Substitutions in a Minibinder Against a Paenibacillus DUF3888 Protein

The target is a DUF3888 domain-containing protein from Paenibacillus.

Target sequence: MNRKFMSILVLSIGTILSIQSVTAAKPNGEVSKEKDSIEWVHLWGFPQTREEQLERMLTTELQRRALLALQEKGYLKRGKEYVYWFDPFQVTGMREVEGGFYELDVLATVQGVIENKRDKKVKKYTITFNHNYESGFVVTTVREL

Starting binder sequence: QSKKGRTVDLKLTRNKDGDLIAQVIDIDPDGHMSSLAMEIEPDEVEELIEAIRQQIKEEAAAQ

A model of the two together, with the target as the first chain:
Amino acid sequence: MNRKFMSILVLSIGTILSIQSVTAAKPNGEVSKEKDSIEWVHLWGFPQTREEQLERMLTTELQRRALLALQEKGYLKRGKEYVYWFDPFQVTGMREVEGGFYELDVLATVQGVIENKRDKKVKKYTITFNHNYESGFVVTTVREL
Amino acid sequence: QSKKGRTVDLKLTRNKDGDLIAQVIDIDPDGHMSSLAMEIEPDEVEELIEAIRQQIKEEAAAQ
Repeated sequence: MNRKFMSILVLSIGTILSIQSVTAAKPNGEVSKEKDSIEWVHLWGFPQTREEQLERMLTTELQRRALLALQEKGYLKRGKEYVYWFDPFQVTGMREVEGGFYELDVLATVQGVIENKRDKKVKKYTITFNHNYESGFVVTTVREL
Repeated sequence: QSKKGRTVDLKLTRNKDGDLIAQVIDIDPDGHMSSLAMEIEPDEVEELIEAIRQQIKEEAAAQ
């Protein structure tokens, strides 16, 4: 058994999960059976309303794009030794732009995880997304605060 | 029956260089989404999934 994941998960996610008291909830996973195409695994719970479902899909996609942009711009280091914790995104602005598309501003709050402890230094970024018809959401700016 | 429940998801993403990034995404009952992001090897995906499921099972059993 690879203890790398168990240690990190217990310290970071286990604390969050341990405050949840859900007797009717059960582990549930939906995994793509396509070879080399596992992209999303739903492991616990399922949002019950249309609003929750849409919000989660959108927020997860924005978080994915933010992570990639932060790495590409050099704000987050790459490599297997680097583990990062993200606080909940905060939407700080939204505006309609030409053609009926949107720009969205979010505040990302990030900490490194070192030896299963969150680093005391918290990094904050303002990230702007543009909704592009052909590409979906694209990060247009990142500003370190 | 709860209208809002906690969810845990695993999202896998590749960067431009083809590195595989895992995000373990936890959404609390208030809808706040926190996540843990790490780079993994493709042959570690199943082990990570099982580790997450085991952690959930252990915490549920401790109730």

Every structure and binding outcome here comes from prediction, and none has been measured.

1. With the substitutions E44L and Q63E, the binder is predicted to bind far worse than the starting design, which remains the parent sequence. The binder's helical Glu44 rests against target Phe5, while its terminal Gln63 only grazes target Ser18 and Gln20. The variant cannot be placed on the target with confidence, and the effects of the two substitutions cannot be separated.

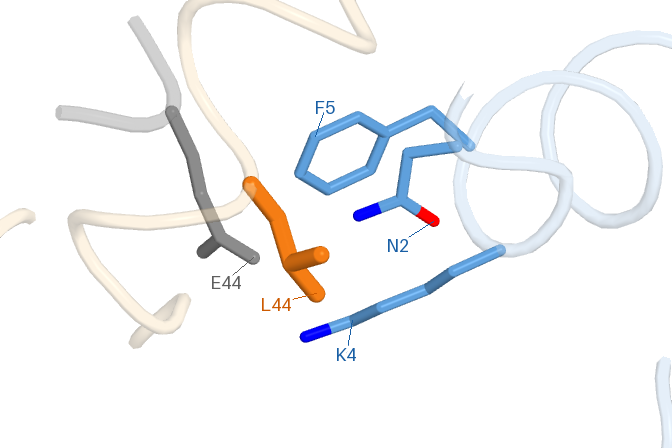
E44L laid onto the parent's pose near target Asn2, Lys4 and Phe5, with the old side chain gray, the new one orange and target residues blue. Throughout, dashed lines are the polar contacts of just the one model drawn; the text follows the consensus of the predictions, so the two can differ.

2. The pair L36Q and A51L is far inferior by the score. Leu36, in the binder's third strand, lies against target Ile8, Ser12 and Val83, and Ala51, in its helix, meets target Met6. No reliable binding arrangement emerges for the variant. A polar amide may suit the largely nonpolar patch poorly, or the larger leucine may crowd the methionine.

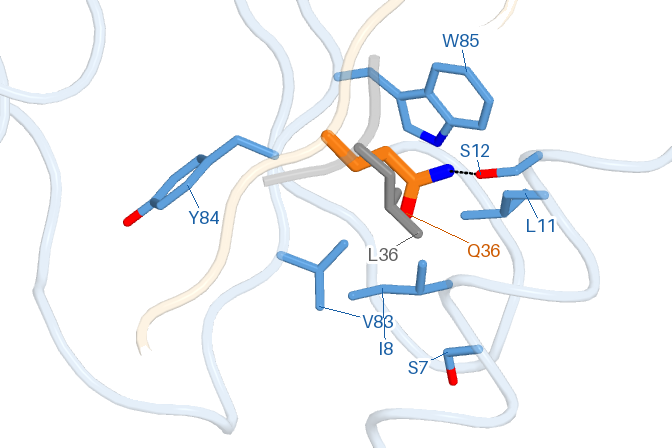
L36Q among target residues including Ile8, Ser12, Val83 and Trp85.

3. Combining V8A with L48F gives a design predicted to bind far worse. Val8, in the binder's first strand, both packs against target Leu43 and Trp44 and pairs with their backbone, while Leu48 in the helix touches target Phe5. The variant's placement is uncertain. Alanine removes packing surface and phenylalanine adds bulk, so either could spoil the fit.

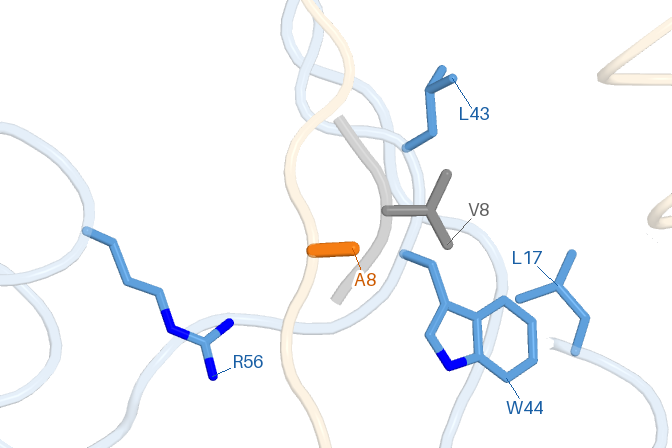
V8A laid onto the parent's pose, with target Leu17, Leu43, Trp44 and Arg56.

4. T13S together with E44K scores about the same as the parent sequence and is not kept. In the binder's first strand, Thr13 contacts target Arg64 and Leu68, whereas serine only brushes target Ile38 and Arg64. The pose shifts, and binder position 44 leaves target Phe5 for Ile16, Ile19 and Gln20. Gains and losses may balance: binder Val24 and Asp26 reach target Met6, but binder Arg6 loses its hydrogen bond to target Ile16.

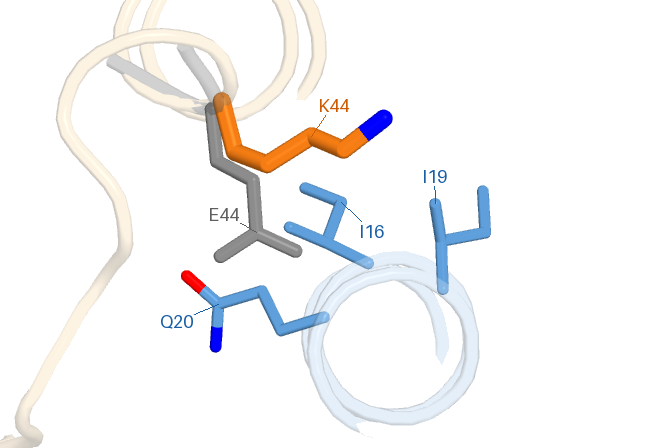
E44K near target Ile16, Ile19 and Gln20, with the old binder laid onto the new pose.

5. D9E leaves predicted binding essentially unchanged. Asp9, in the binder's first strand, lies against target Trp40 and His42 and hydrogen-bonds to the histidine. The longer glutamate keeps that bond and forms a salt bridge with target Arg56, but gives up the tryptophan. Packing on target Phe46 and Ile38 is also lost elsewhere, perhaps cancelling the benefit. The parent sequence stays.

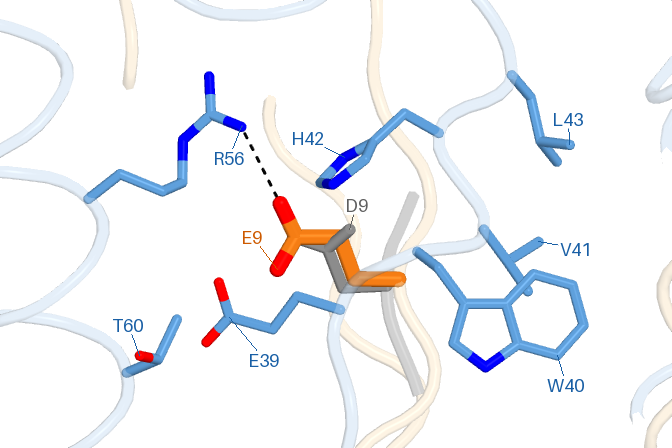
D9E with target residues including Trp40, His42 and Arg56.

6. The I27D variant is predicted to bind worse. Ile27, in the binder's second strand, leans on target Arg56. Although aspartate could in principle pair with arginine, the variant yields no dependable model of the complex. The parent's contact may rely on the nonpolar stretch of the arginine side chain, and aspartate is also a poorer strand former than isoleucine.

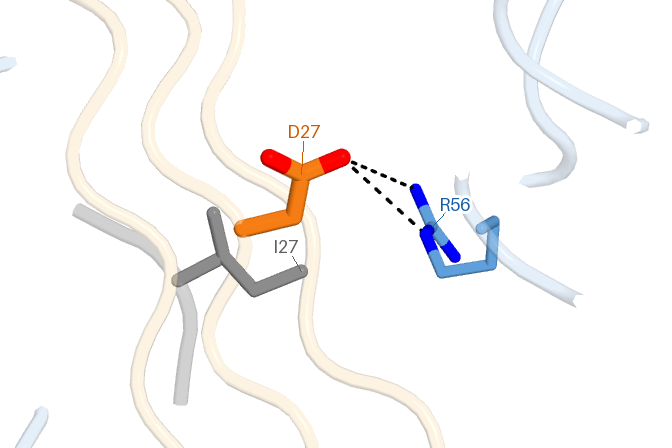
I27D beside target Arg56.

7. L48D is inferior by the score. It puts a short, charged side chain where the binder's helix meets target Phe5, and the complex is no longer confidently predicted. A likely reason is the cost of taking a carboxylate out of water and setting it against a nonpolar ring.

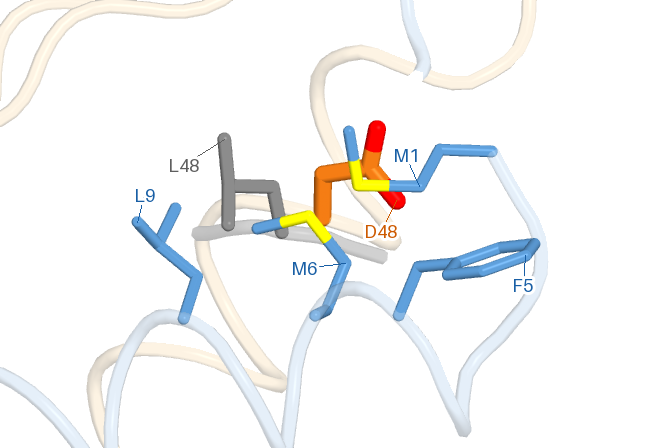
L48D with target Met1, Phe5, Met6 and Leu9.

8. A design carrying Q23T and M38V is predicted to bind far worse. Gln23, in the binder's second strand, touches target Leu67, and Met38, in its third, spans target Phe5 and Val83. Both replacements are shorter and branch near the backbone, so they may fall short of these partners. With no trustworthy pose, that remains an inference, and neither can be singled out.

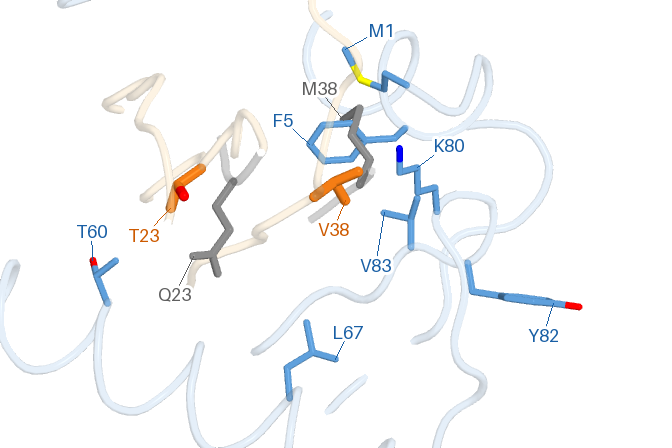
Q23T and M38V with target residues including Phe5, Leu67 and Val83.

9. K16L with E47H is inferior by the score. Lys16, in a binder loop, lies against target Glu72. Glu47, in the helix, contacts target Asn2 and Phe5 and hydrogen-bonds to the asparagine's backbone. The variant finds no convincing placement, leaving it unclear which of the two charged residues is missed.

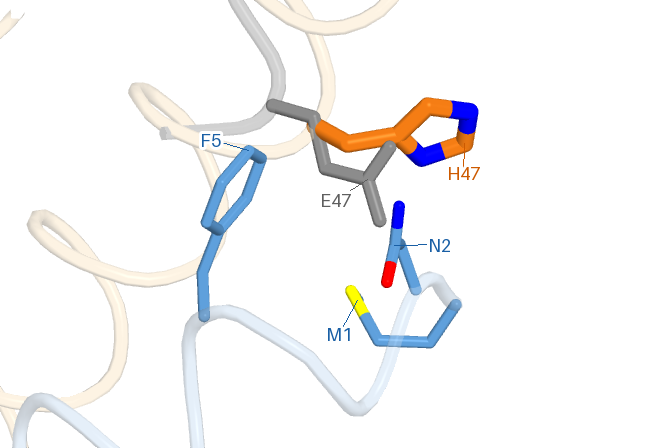
E47H laid onto the parent's pose, near target Met1, Asn2 and Phe5.

10. With A37F, the binder is predicted to bind far better. Ala37, in its third strand, pairs with the backbone of target Tyr84 and packs only against target Leu67. Phenylalanine keeps both contacts and extends to target Gln63, Arg64 and Phe86, apparently filling space that a methyl group leaves empty. As the pose shifts, binder Lys11 gains a salt bridge to target Glu61, binder Gln23 a hydrogen bond to the backbone of target Thr60, and binder Ile25 a contact with target Trp40. Binder Arg6 lets go of target Ile16 and Gln20. This variant becomes the parent sequence.

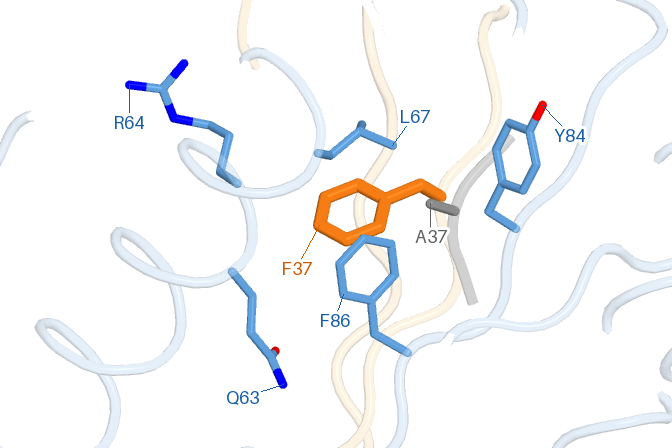
A37F among target Gln63, Arg64, Leu67, Tyr84 and Phe86.

11. I40W is far inferior by the score to the new parent sequence. Ile40, in the loop before the binder's helix, touches target Phe5. Tryptophan reaches target Met6 and Leu9 as well, and in the shifted pose binder Glu39 gains a salt bridge to target Arg78 and a hydrogen bond to target Gly79. These contacts do not explain the decline: touching more of the target need not improve a design.

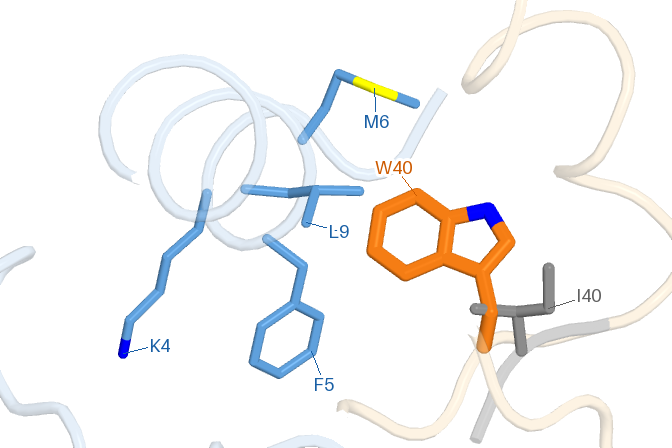
I40W with target Lys4, Phe5, Met6 and Leu9.

12. M33V is predicted to bind about as well as the parent sequence, which is retained. Met33, in the binder's third strand, lies across target Arg56, Thr59 and Thr60. Valine keeps only Thr59 of these, along with the backbone hydrogen bond to target Gln63. The extra reach of methionine therefore seems to contribute little.

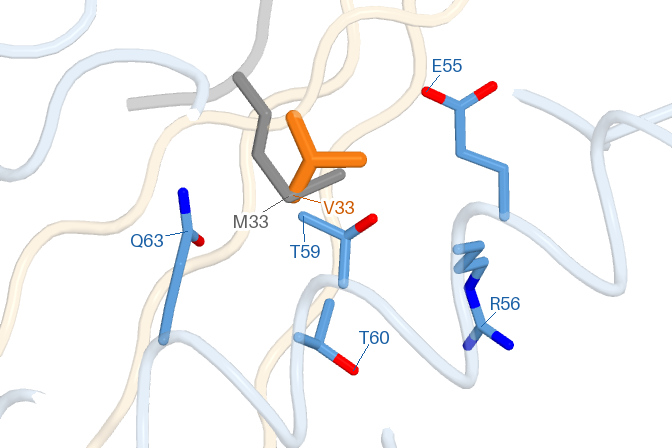
M33V with target residues including Arg56, Thr59, Thr60 and Gln63.

13. Introducing K16F and E47I gives a binder predicted to bind worse. In the current parent sequence, binder Lys16 forms a salt bridge with target Glu72, whereas phenylalanine in this loop finds no lasting partner. Binder position 47 moves from target Phe5 to Met6, and the pose shifts. The lost charge pair is a plausible cause, though this step does not isolate it.

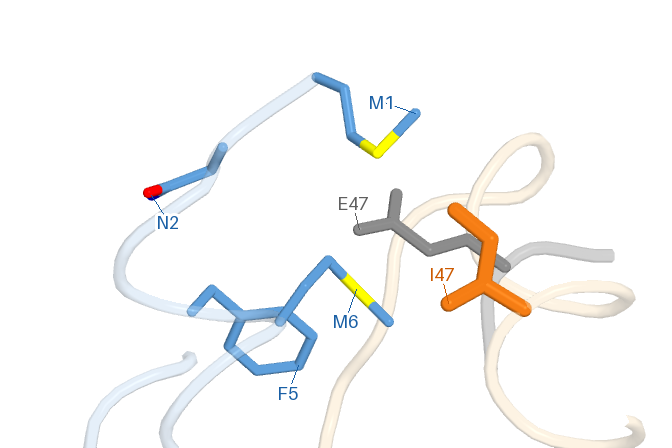
E47I near target Met1, Asn2, Phe5 and Met6.

14. K16Y alone is inferior by the score. Tyrosine merely skims target Glu72 and cannot reproduce the lysine's salt bridge. This single substitution suggests that the binder loop benefits from a positive charge, in agreement with the paired variants that place leucine or phenylalanine there.

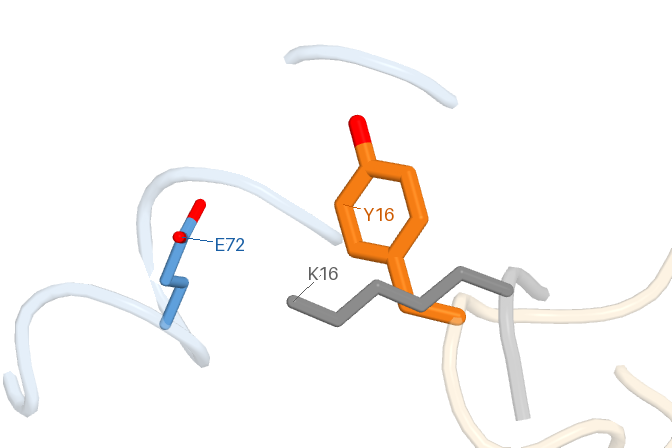
K16Y beside target Glu72.

15. The F37I variant is predicted to bind far worse. It removes the binder ring that lies among target Gln63, Arg64, Leu67 and Phe86, and no secure pose remains. Since alanine and isoleucine both fall well below phenylalanine, nonpolar character alone appears insufficient. The site probably favors the length and flat shape of the ring.

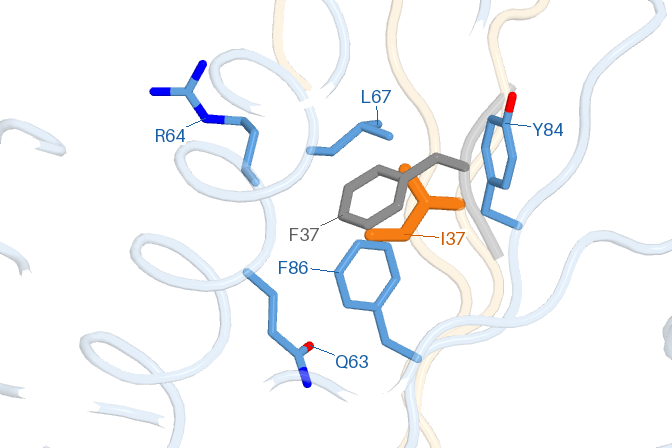
F37I among target Gln63, Arg64, Leu67, Tyr84 and Phe86.

16. By the score, I56W is inferior to the parent sequence. Both side chains reach target Trp44 from the binder's helix. With tryptophan, the binder gains contacts with target Leu17 and Ser18, but its Val8 loses a backbone hydrogen bond to target Leu43 and its Asp9 parts from target His42. The bulky ring may be disturbing the neighboring strand pairing.

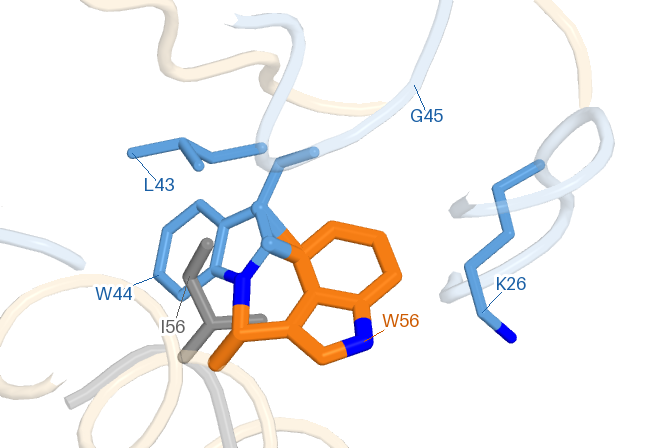
I56W near target Lys26, Leu43, Trp44 and Gly45, with the old binder laid onto the new pose.

17. With R6Y and Q63D, the design is predicted to bind worse. Arg6, in the binder's opening loop, hydrogen-bonds to the backbone of target Ser12 and rests on target Leu17. In the altered pose, tyrosine makes only glancing contact with target Trp44, Gly45 and Phe46. At the binder's other end, aspartate loses the faint contact of Gln63 with target Gly14 and Ile16. Either loss could contribute.

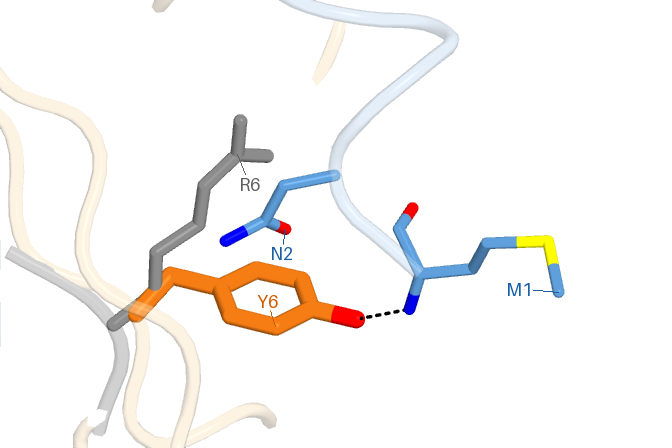
R6Y with target Met1 and Asn2, the old binder laid onto the new pose.

18. K3L combined with M33V is superior by the score, and both substitutions enter the parent sequence. Lys3, in the binder's opening loop, has no stable partner, while leucine settles against target Leu17. Binder Val33 behaves as in step 12, keeping target Thr59 and Gln63. The pose shifts, and binder Thr7 leaves target Gly45. Because M33V alone is neutral in the same background, the new leucine contact is the likelier source of the gain, although the two may cooperate.

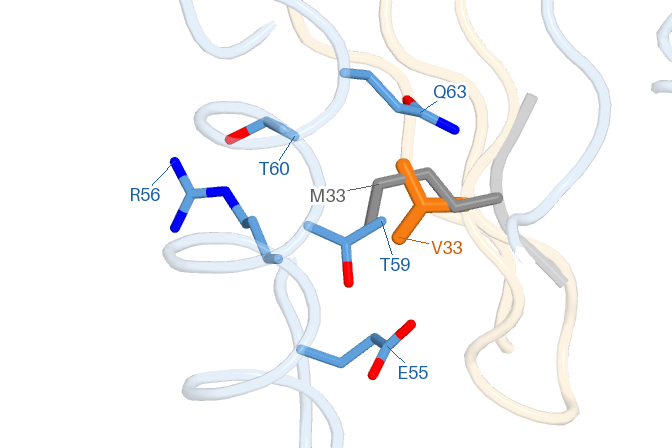
M33V near target Glu55, Arg56, Thr59, Thr60 and Gln63.

19. V8L and H32L together make little difference to predicted binding and are not adopted. Binder Leu8 preserves the backbone pairing with target Leu43 and Trp44 but packs only against the tryptophan. Leu32, in the binder's third strand, meets target Pro88 just as histidine does. In the shifted pose, binder Leu10 picks up target Leu43 and binder Thr7 reaches target Pro47, which may compensate.

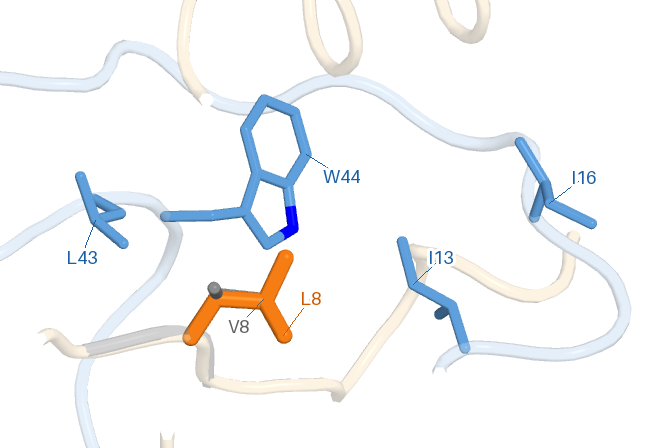
V8L with target Ile13, Ile16, Leu43 and Trp44.

The best design overall is that of step 18. It carries K3L, M33V and A37F, has a confidently modelled interface, and is predicted to bind far better than the start.

Final binder sequence: QSLKGRTVDLKLTRNKDGDLIAQVIDIDPDGHVSSLFMEIEPDEVEELIEAIRQQIKEEAAAQ

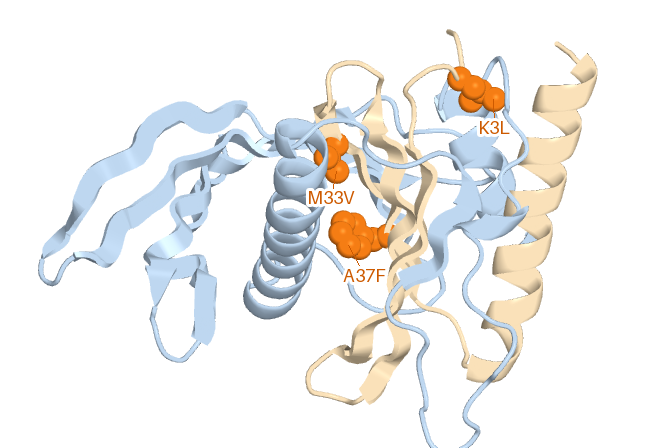
The whole final complex, with the target pale blue, the binder pale orange and the side chains of K3L, M33V and A37F as orange spheres.

Against this target, the predictions favor a binder that pairs with two stretches of target backbone. Binder Val8, Leu10 and Leu12 run along target Trp44, Leu43, Val41 and Glu39, while binder Ser35 and Phe37 pair with target Phe86 and Tyr84. The clearest side-chain preference is for phenylalanine at binder position 37, between the target helix bearing Gln63, Arg64 and Leu67 and the ring of target Phe86.

Around this core, the predictions favor nonpolar side chains of moderate size: binder Ile27 against target Arg56, binder Ile56 against target Trp44 and probably binder Leu3 against target Leu17. Binder Leu36 and Met38 cover target Val83, though their importance rests on paired substitutions. Lysine is preferred at binder position 16, even though its salt bridge is not among the final model's contacts. That model does pair binder Asp9 with target Arg56 and binder Lys11 with target Glu61. Binder position 9 accepts either acidic residue, and position 33 either methionine or valine.

The predictions disfavor aspartate at binder positions 27 and 48, tryptophan at 40 and 56, uncharged bulk at 16, and alanine or isoleucine at 37. Added size appears useful where it fills open space and leaves the strand pairing intact.